# Substitutions in a minibinder designed against a Mesorhizobium acetyltransferase

The starting design was a 92-residue minibinder modelled against ribosomal protein S18-alanine N-acetyltransferase from an unclassified Mesorhizobium. All structures and outcomes here come from computation, and no affinity was measured.

Target sequence: ADSAALSVLHREDFVRPWSEDEFAALIEQDTVFGYAARETGQGAKPPVGFVLARLAAGEGEILTVAVARSHRRQGLGWQLMDAVLRELHGQRAEALFLEVDETNVAAIALYRRLGFREVGKRPNYYRSVS

Starting binder sequence: SDYVGLAGRQARESGHDTARMEPTPDGLRKHVIDSEIRDVMMARVRREAPGRSEATARRLLERAERALDEIHAAIDRDDPAEVERLVRAYLS

This is the structural model for those sequences.
Amino acid sequence: ADSAALSVLHREDFVRPWSEDEFAALIEQDTVFGYAARETGQGAKPPVGFVLARLAAGEGEILTVAVARSHRRQGLGWQLMDAVLRELHGQRAEALFLEVDETNVAAIALYRRLGFREVGKRPNYYRSVS
Amino acid sequence: SDYVGLAGRQARESGHDTARMEPTPDGLRKHVIDSEIRDVMMARVRREAPGRSEATARRLLERAERALDEIHAAIDRDDPAEVERLVRAYLS
């Protein structure tokens, strides 16, 4: 994977995007895997979308999914997630979860289409005052 | 259908409340079966519809859709033997 390109793509949509070093550290872990979407065509181009997931001790987690703004509304988020879900199923993951910002309506809609449901909420810890 | 999401540590750092989501047992199974059957359907279209015959592609799509409807109903009835039979019949 191209950690610099993933960091640039991640920056389009996240308040605190992961750095190139953070992506490199994740990808080096044996339990982390992922997929990238690239345009077919002339020459090498950076990916236009990617997904990272972790499978450890039978438990899967979706770490992040990103699609370039220029390629949205083309079903790439669904395709990237499909690839991860099929791999986790083939590896016989015993559990799978993700956490998503509750204001991210598009991501939640994608996950519901993929057969996910909300099972709990986690309040923002730093918004609590004593 | 565009998408960008946060998971785990990154979602907590957003400053908003987060939702934990998990696949339902039926939802994940339906997704995986849909995906596998679509792969087979597309392979059949490439093999059986040289020159991009629309009629052949439409017939193959309709057959896959009917199979998926039956499989989903068997999943909803909690009938795993029938699910296996229907999947195997489509793949044969």

The binder's second strand, around residues 18–23, ran between two target strands, hydrogen-bonding to their backbones at L98 and V100 on one side and R117, V119 and G120 on the other. Its first strand paired with target V65, and its first helix lay near target F14, R16 and W18. Its second helix rested against the target helix bearing W78, D82, L85, R86 and H89.

Each variant was made from, and compared with, the best design so far, called the reference. Substitutions always refer to the binder.

## 1. R9K

Carrying R9K, the binder was predicted to bind about as well as the reference. Binder R9, in the first helix, had only grazed target W18, and lysine made no persistent contact. Exchanging positive side chains at so peripheral a site apparently mattered little.

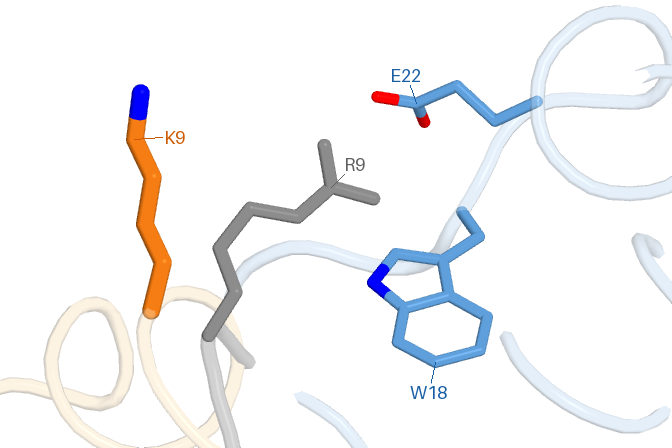
R9K near target W18 and E22, with the old side chain gray, the new one orange and target residues blue. These views use one predicted model apiece and draw its polar contacts as dashes; the text counts only contacts that most of the models share.

## 2. M21P

Relative to the reference, M21P made the predicted interaction far weaker, and the binder could not be placed reliably. In the second strand, M21 had paired with the backbone of target L98 while its side chain lay among target L98, V100, I108, Y111 and F116. Proline lacks a backbone NH and is short, so it probably compromised both the pairing and the hydrophobic fit.

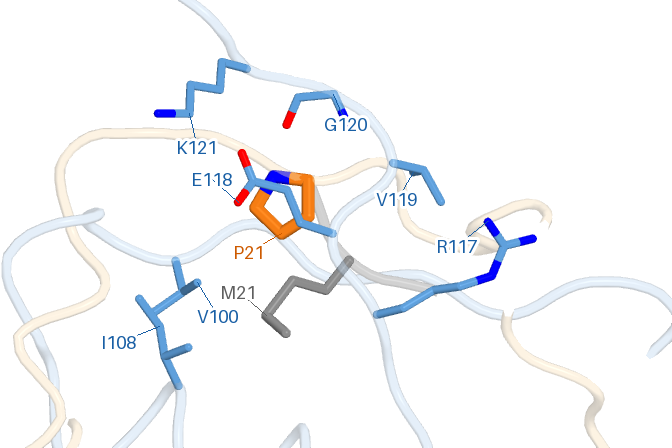
M21P, laid onto the earlier design's pose, with target V100, I108 and R117–K121.

## 3. S35V

For the S35V variant, the computed verdict was an impaired binder. Serine, in the second helix, had hydrogen-bonded to target D82 and R86, whereas valine kept only a packing contact with R86. Losing a hydroxyl beside these charged residues was a likely cause, although the salt bridge from binder E13 to target R16 also disappeared.

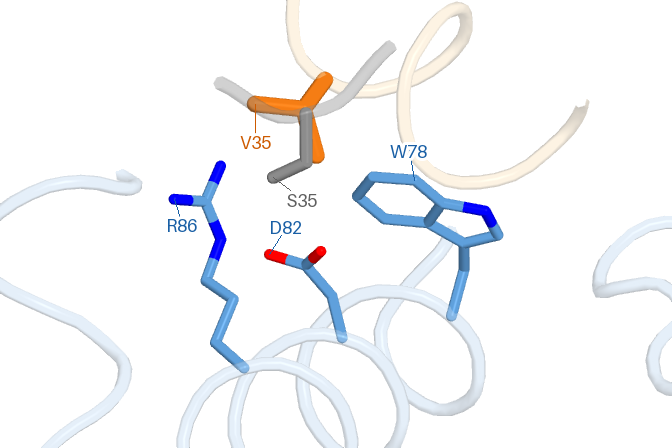
S35V beside target W78, D82 and R86.

## 4. V4D

The binder with V4D was expected to bind about as avidly as the reference. Valine, in the first strand, had leaned against target R72, and aspartate hardly reached it. Despite the complementary charge, no salt bridge formed.

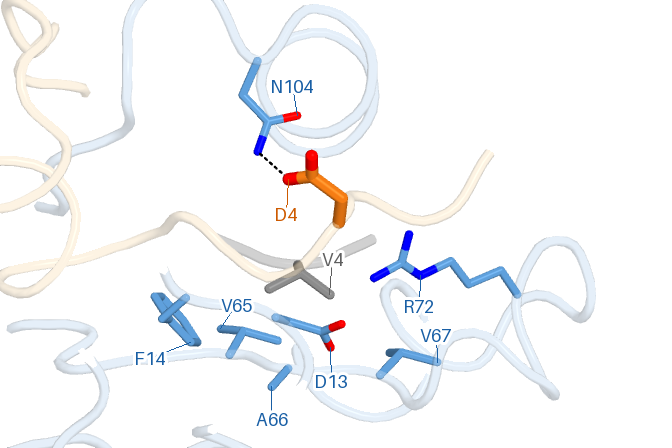
V4D with nearby target residues, including V65, A66, V67 and R72.

## 5. P23Y

Carrying P23Y, the binder was probably no different from the reference in predicted strength. Proline, at the end of the second strand, had touched target L96 and F116. Tyrosine kept those contacts, added backbone pairing with L96 and reached target L85, L114 and G115. However, binder T24 lost its hold on target G115 and R117, and the larger side chain brought no net benefit.

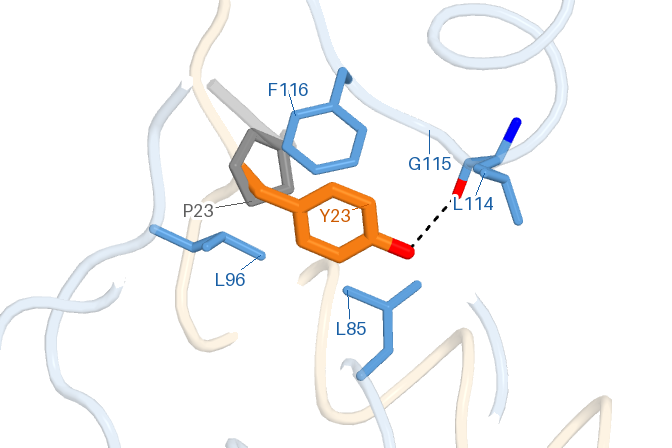
P23Y among target L85, L96, L114, G115 and F116.

## 6. R20K and E22P

Together, R20K and E22P made the predicted interaction far weaker, leaving no dependable binding mode. Both original residues had lain against target F97 and V119, with binder R20 pairing to the backbone of target V119 and G120, and binder E22 to that of target R117. A proline interrupting this pairing was the more plausible culprit, but the substitutions were not tested separately.

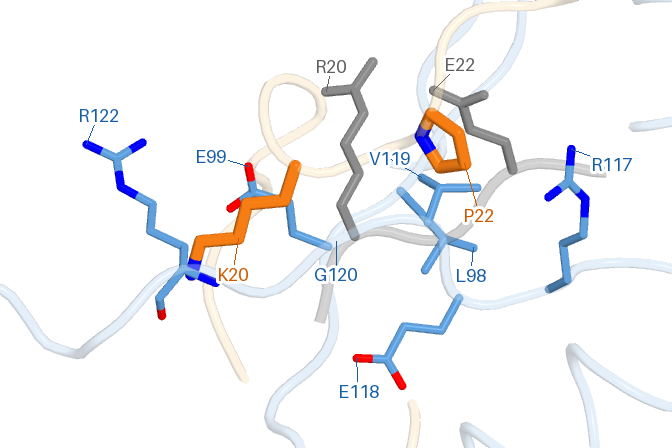
R20K and E22P, laid onto the earlier design's pose, with target L98, E99, R117–G120 and R122.

## 7. P23A

For the P23A variant, the computed verdict was an improved binder, and it became the reference. Alanine stayed against target F116 and paired with the backbone of target L96, using an NH that proline lacked. In the second helix, binder L28 gained target L88 and binder R29 gained target H89, while binder T24 again lost its contacts. Tyrosine had formed the same backbone bond without benefit, so the gain may also have depended on a small side chain letting the helix settle.

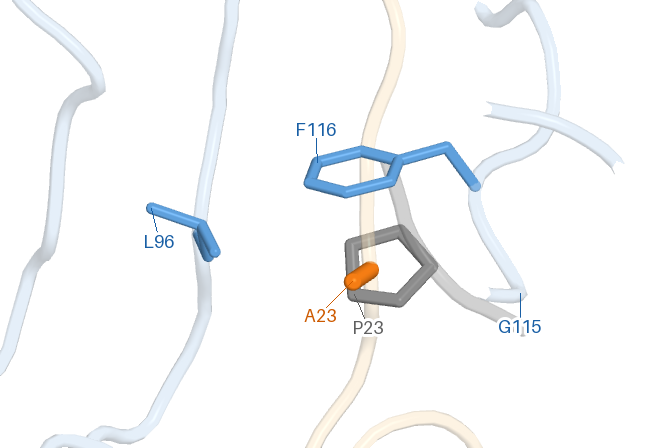
P23A beside target L96, G115 and F116.

## 8. V32I

The binder with V32I was expected to bind less avidly than the reference. Both valine and isoleucine sat in the second helix against target R86 and H89, but the newly acquired contacts of binder L28 and R29 vanished. The extra carbon may have nudged the helix away from an already close fit.

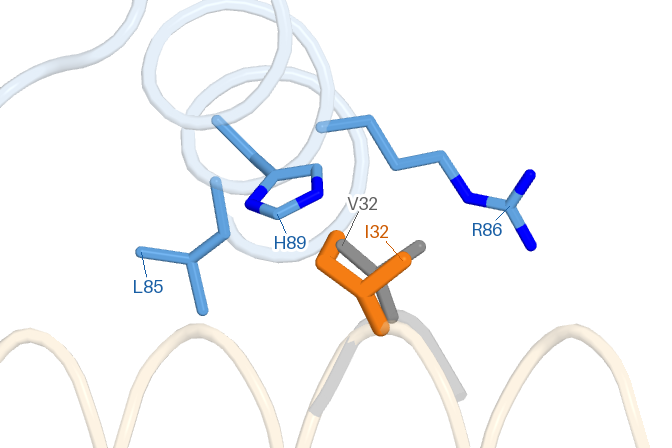
V32I against target L85, R86 and H89.

## 9. M21F and P25D

Carrying M21F and P25D, the binder was predicted to be about as strong as the reference. Phenylalanine kept the pairing with target L98 and occupied much the same pocket, trading target Y111 for I108 and R112. At the start of the second helix, aspartate retained proline's contact with target E94 and added a backbone bond to it. The pocket seemed to accept an aromatic ring, although opposing effects of the substitutions could not be excluded. Neither was carried forward.

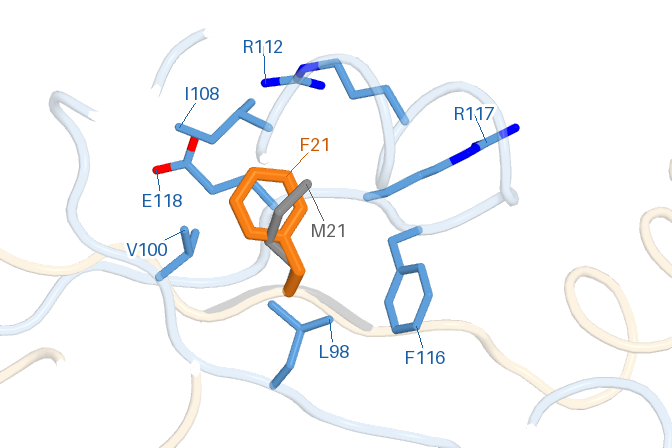
M21F among target L98, V100, I108, R112 and F116–E118.

## 10. M21I

Relative to the reference, M21I made the predicted interaction far weaker, with no trustworthy placement on the target. Isoleucine is hydrophobic and normally suits strands, but it branches beside the backbone, unlike methionine or phenylalanine. The pocket around target L98, V100 and F116 may therefore have required a side chain with a narrow base and longer reach.

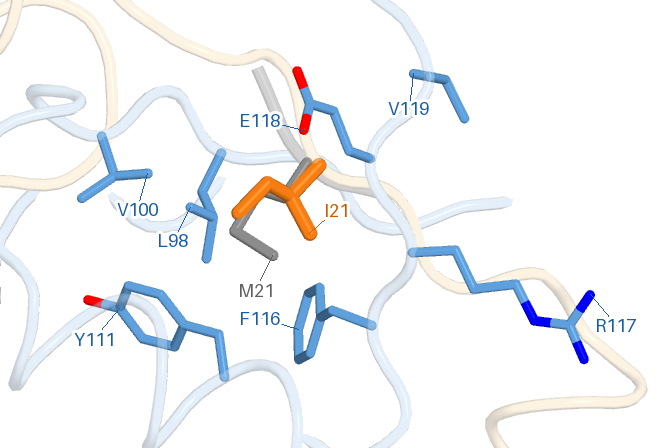
M21I with target L98, V100, Y111 and F116–V119.

## 11. V4L and L28H

For the variant with V4L and L28H, the computed verdict was a severely impaired binder whose position remained unresolved. In the reference, binder V4 had touched target L110, and binder L28 had nestled among target L85, L88 and H89. Placing a polar histidine against those leucines was a plausible cause, but its effect could not be separated from that of V4L.

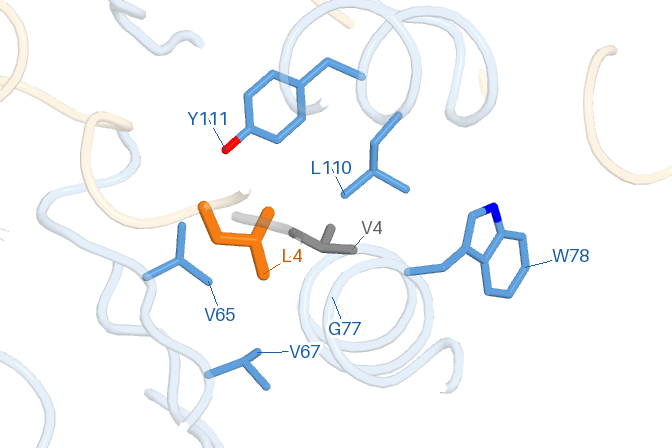
V4L near target V65, V67, G77, W78, L110 and Y111.

## 12. E22V

The binder with E22V was expected to bind far more avidly, and it became the reference, retaining P23A. Valine had the same partners as glutamate, lying against target F97 and V119 and pairing with the backbone of target R117. The gain probably came from replacing a charge on this hydrophobic patch with a compact, nonpolar residue that favors strands. Elsewhere, binder Y3 reached target G77 and L110, and binder H31 reached target L114.

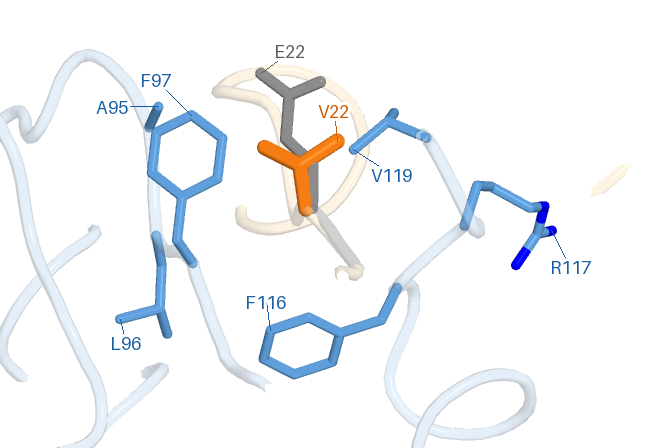
E22V with target A95–F97, F116, R117 and V119.

## 13. A11H and V32I

Carrying A11H and V32I, the binder was predicted to be far weaker than the reference. Binder A11, in the first helix, had fitted against target E99 and V100. Histidine touched target R16 instead, and binder Q10 lost its contacts with target H10, F14 and R16, suggesting that the larger residue displaced the helix. Isoleucine kept valine's contacts with target R86 and H89, but it had been unfavorable alone, so the loss could not be assigned wholly to A11H.

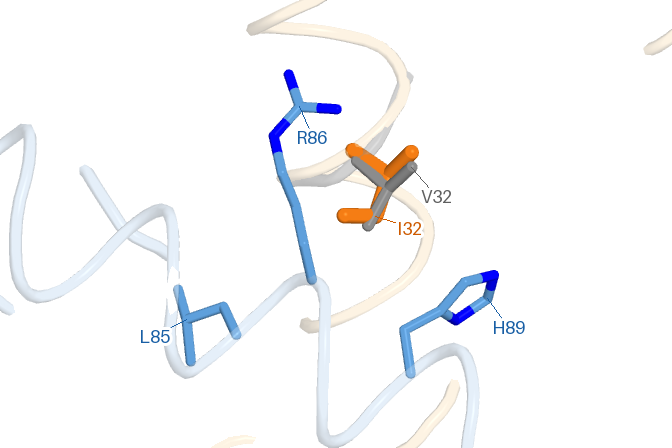
V32I in this variant, beside target L85, R86 and H89.

## 14. E13D

Relative to the reference, E13D left the predicted interaction essentially unchanged. Glutamate, in the first helix, had formed a salt bridge with target R16, while the shorter aspartate found no lasting partner. That bridge evidently contributed little.

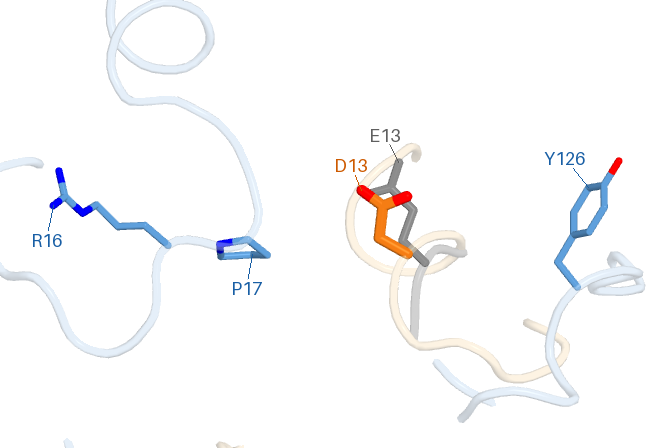
E13D near target R16, P17 and Y126.

## 15. V4E and G5I

For the variant with V4E and G5I, the computed verdict was an improved binder, and it became the reference. Binder V4 had lacked a stable contact in the preceding reference, whereas glutamate paired with the backbone of target V67 and formed a salt bridge with target R72. Isoleucine, like the glycine it replaced, only brushed the target around V65 and A66. Binder S1 and D2 also gained backbone bonds to target R69, while binder Y3 left target G77 and L110 for P47. Glutamate's reach and isoleucine's preference for strands may both have helped seat this segment, but neither was tested alone.

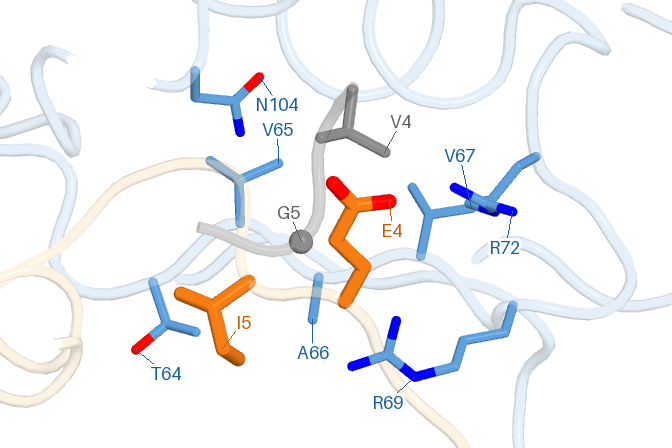
V4E and G5I, with the old binder laid onto the new pose, beside target T64–V67, R69, R72 and N104.

## 16. V22F

The binder with V22F was expected to bind far less avidly than the reference, and its pose shifted. Valine had lain against target F97 and V119. Phenylalanine instead paired with target L98 and entered the pocket that binder M21 had occupied. Binder R20 now paired with target V100, and binder S14 and H16 lost their hydrogen bonds to target D101. The strand appeared to have slipped by one residue, perhaps because the ring fitted the pocket better than its own site.

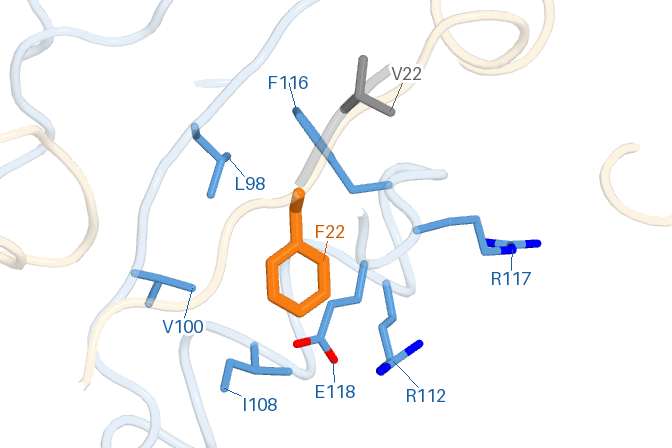
V22F, with the old binder laid onto the new pose, among target L98, V100, I108, R112 and F116–E118.

## Final design and what the target favored

The best design was variant 15, carrying V4E, G5I, E22V and P23A. Its interface was modelled with confidence, and it was predicted to bind far better than the starting design.

Final binder sequence: SDYEILAGRQARESGHDTARMVATPDGLRKHVIDSEIRDVMMARVRREAPGRSEATARRLLERAERALDEIHAAIDRDDPAEVERLVRAYLS

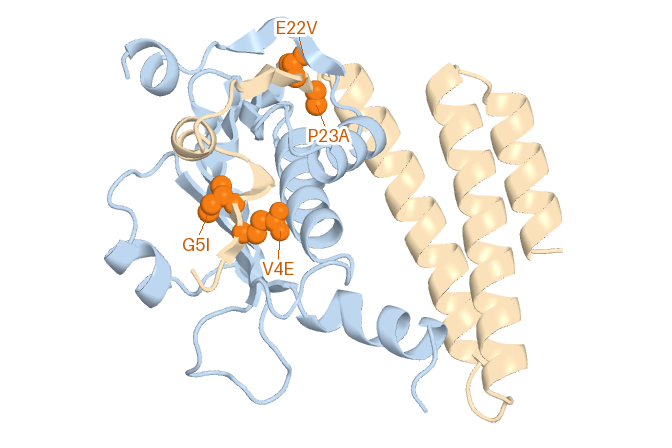
The final complex, with the target pale blue, the binder pale orange and side chains that differ from the start as orange spheres.

The predictions favored, above all, an uninterrupted binder strand at positions 18–23, paired with target L96–V100 on one side and R117–R122 on the other. Binder position 21 suited methionine and appeared to tolerate phenylalanine, but not isoleucine. Position 22 favored compact, nonpolar valine over glutamate or a bulky ring, and position 23 favored alanine.

Along the binder's second helix, the preferred designs kept leucine at 28 against target L85 and L88, valine at 32 against target R86 and H89, and serine at 35 bonding to target D82 and R86. Nearer the N terminus, they combined E4 and I5, with the glutamate reaching target R72, and kept a small alanine at 11. Positions 9 and 13 tolerated conservative changes.

The predictions argued against proline within the central strand, an aromatic residue at 22 that could shift its register, extra bulk at 32 and loss of the hydroxyl at 35.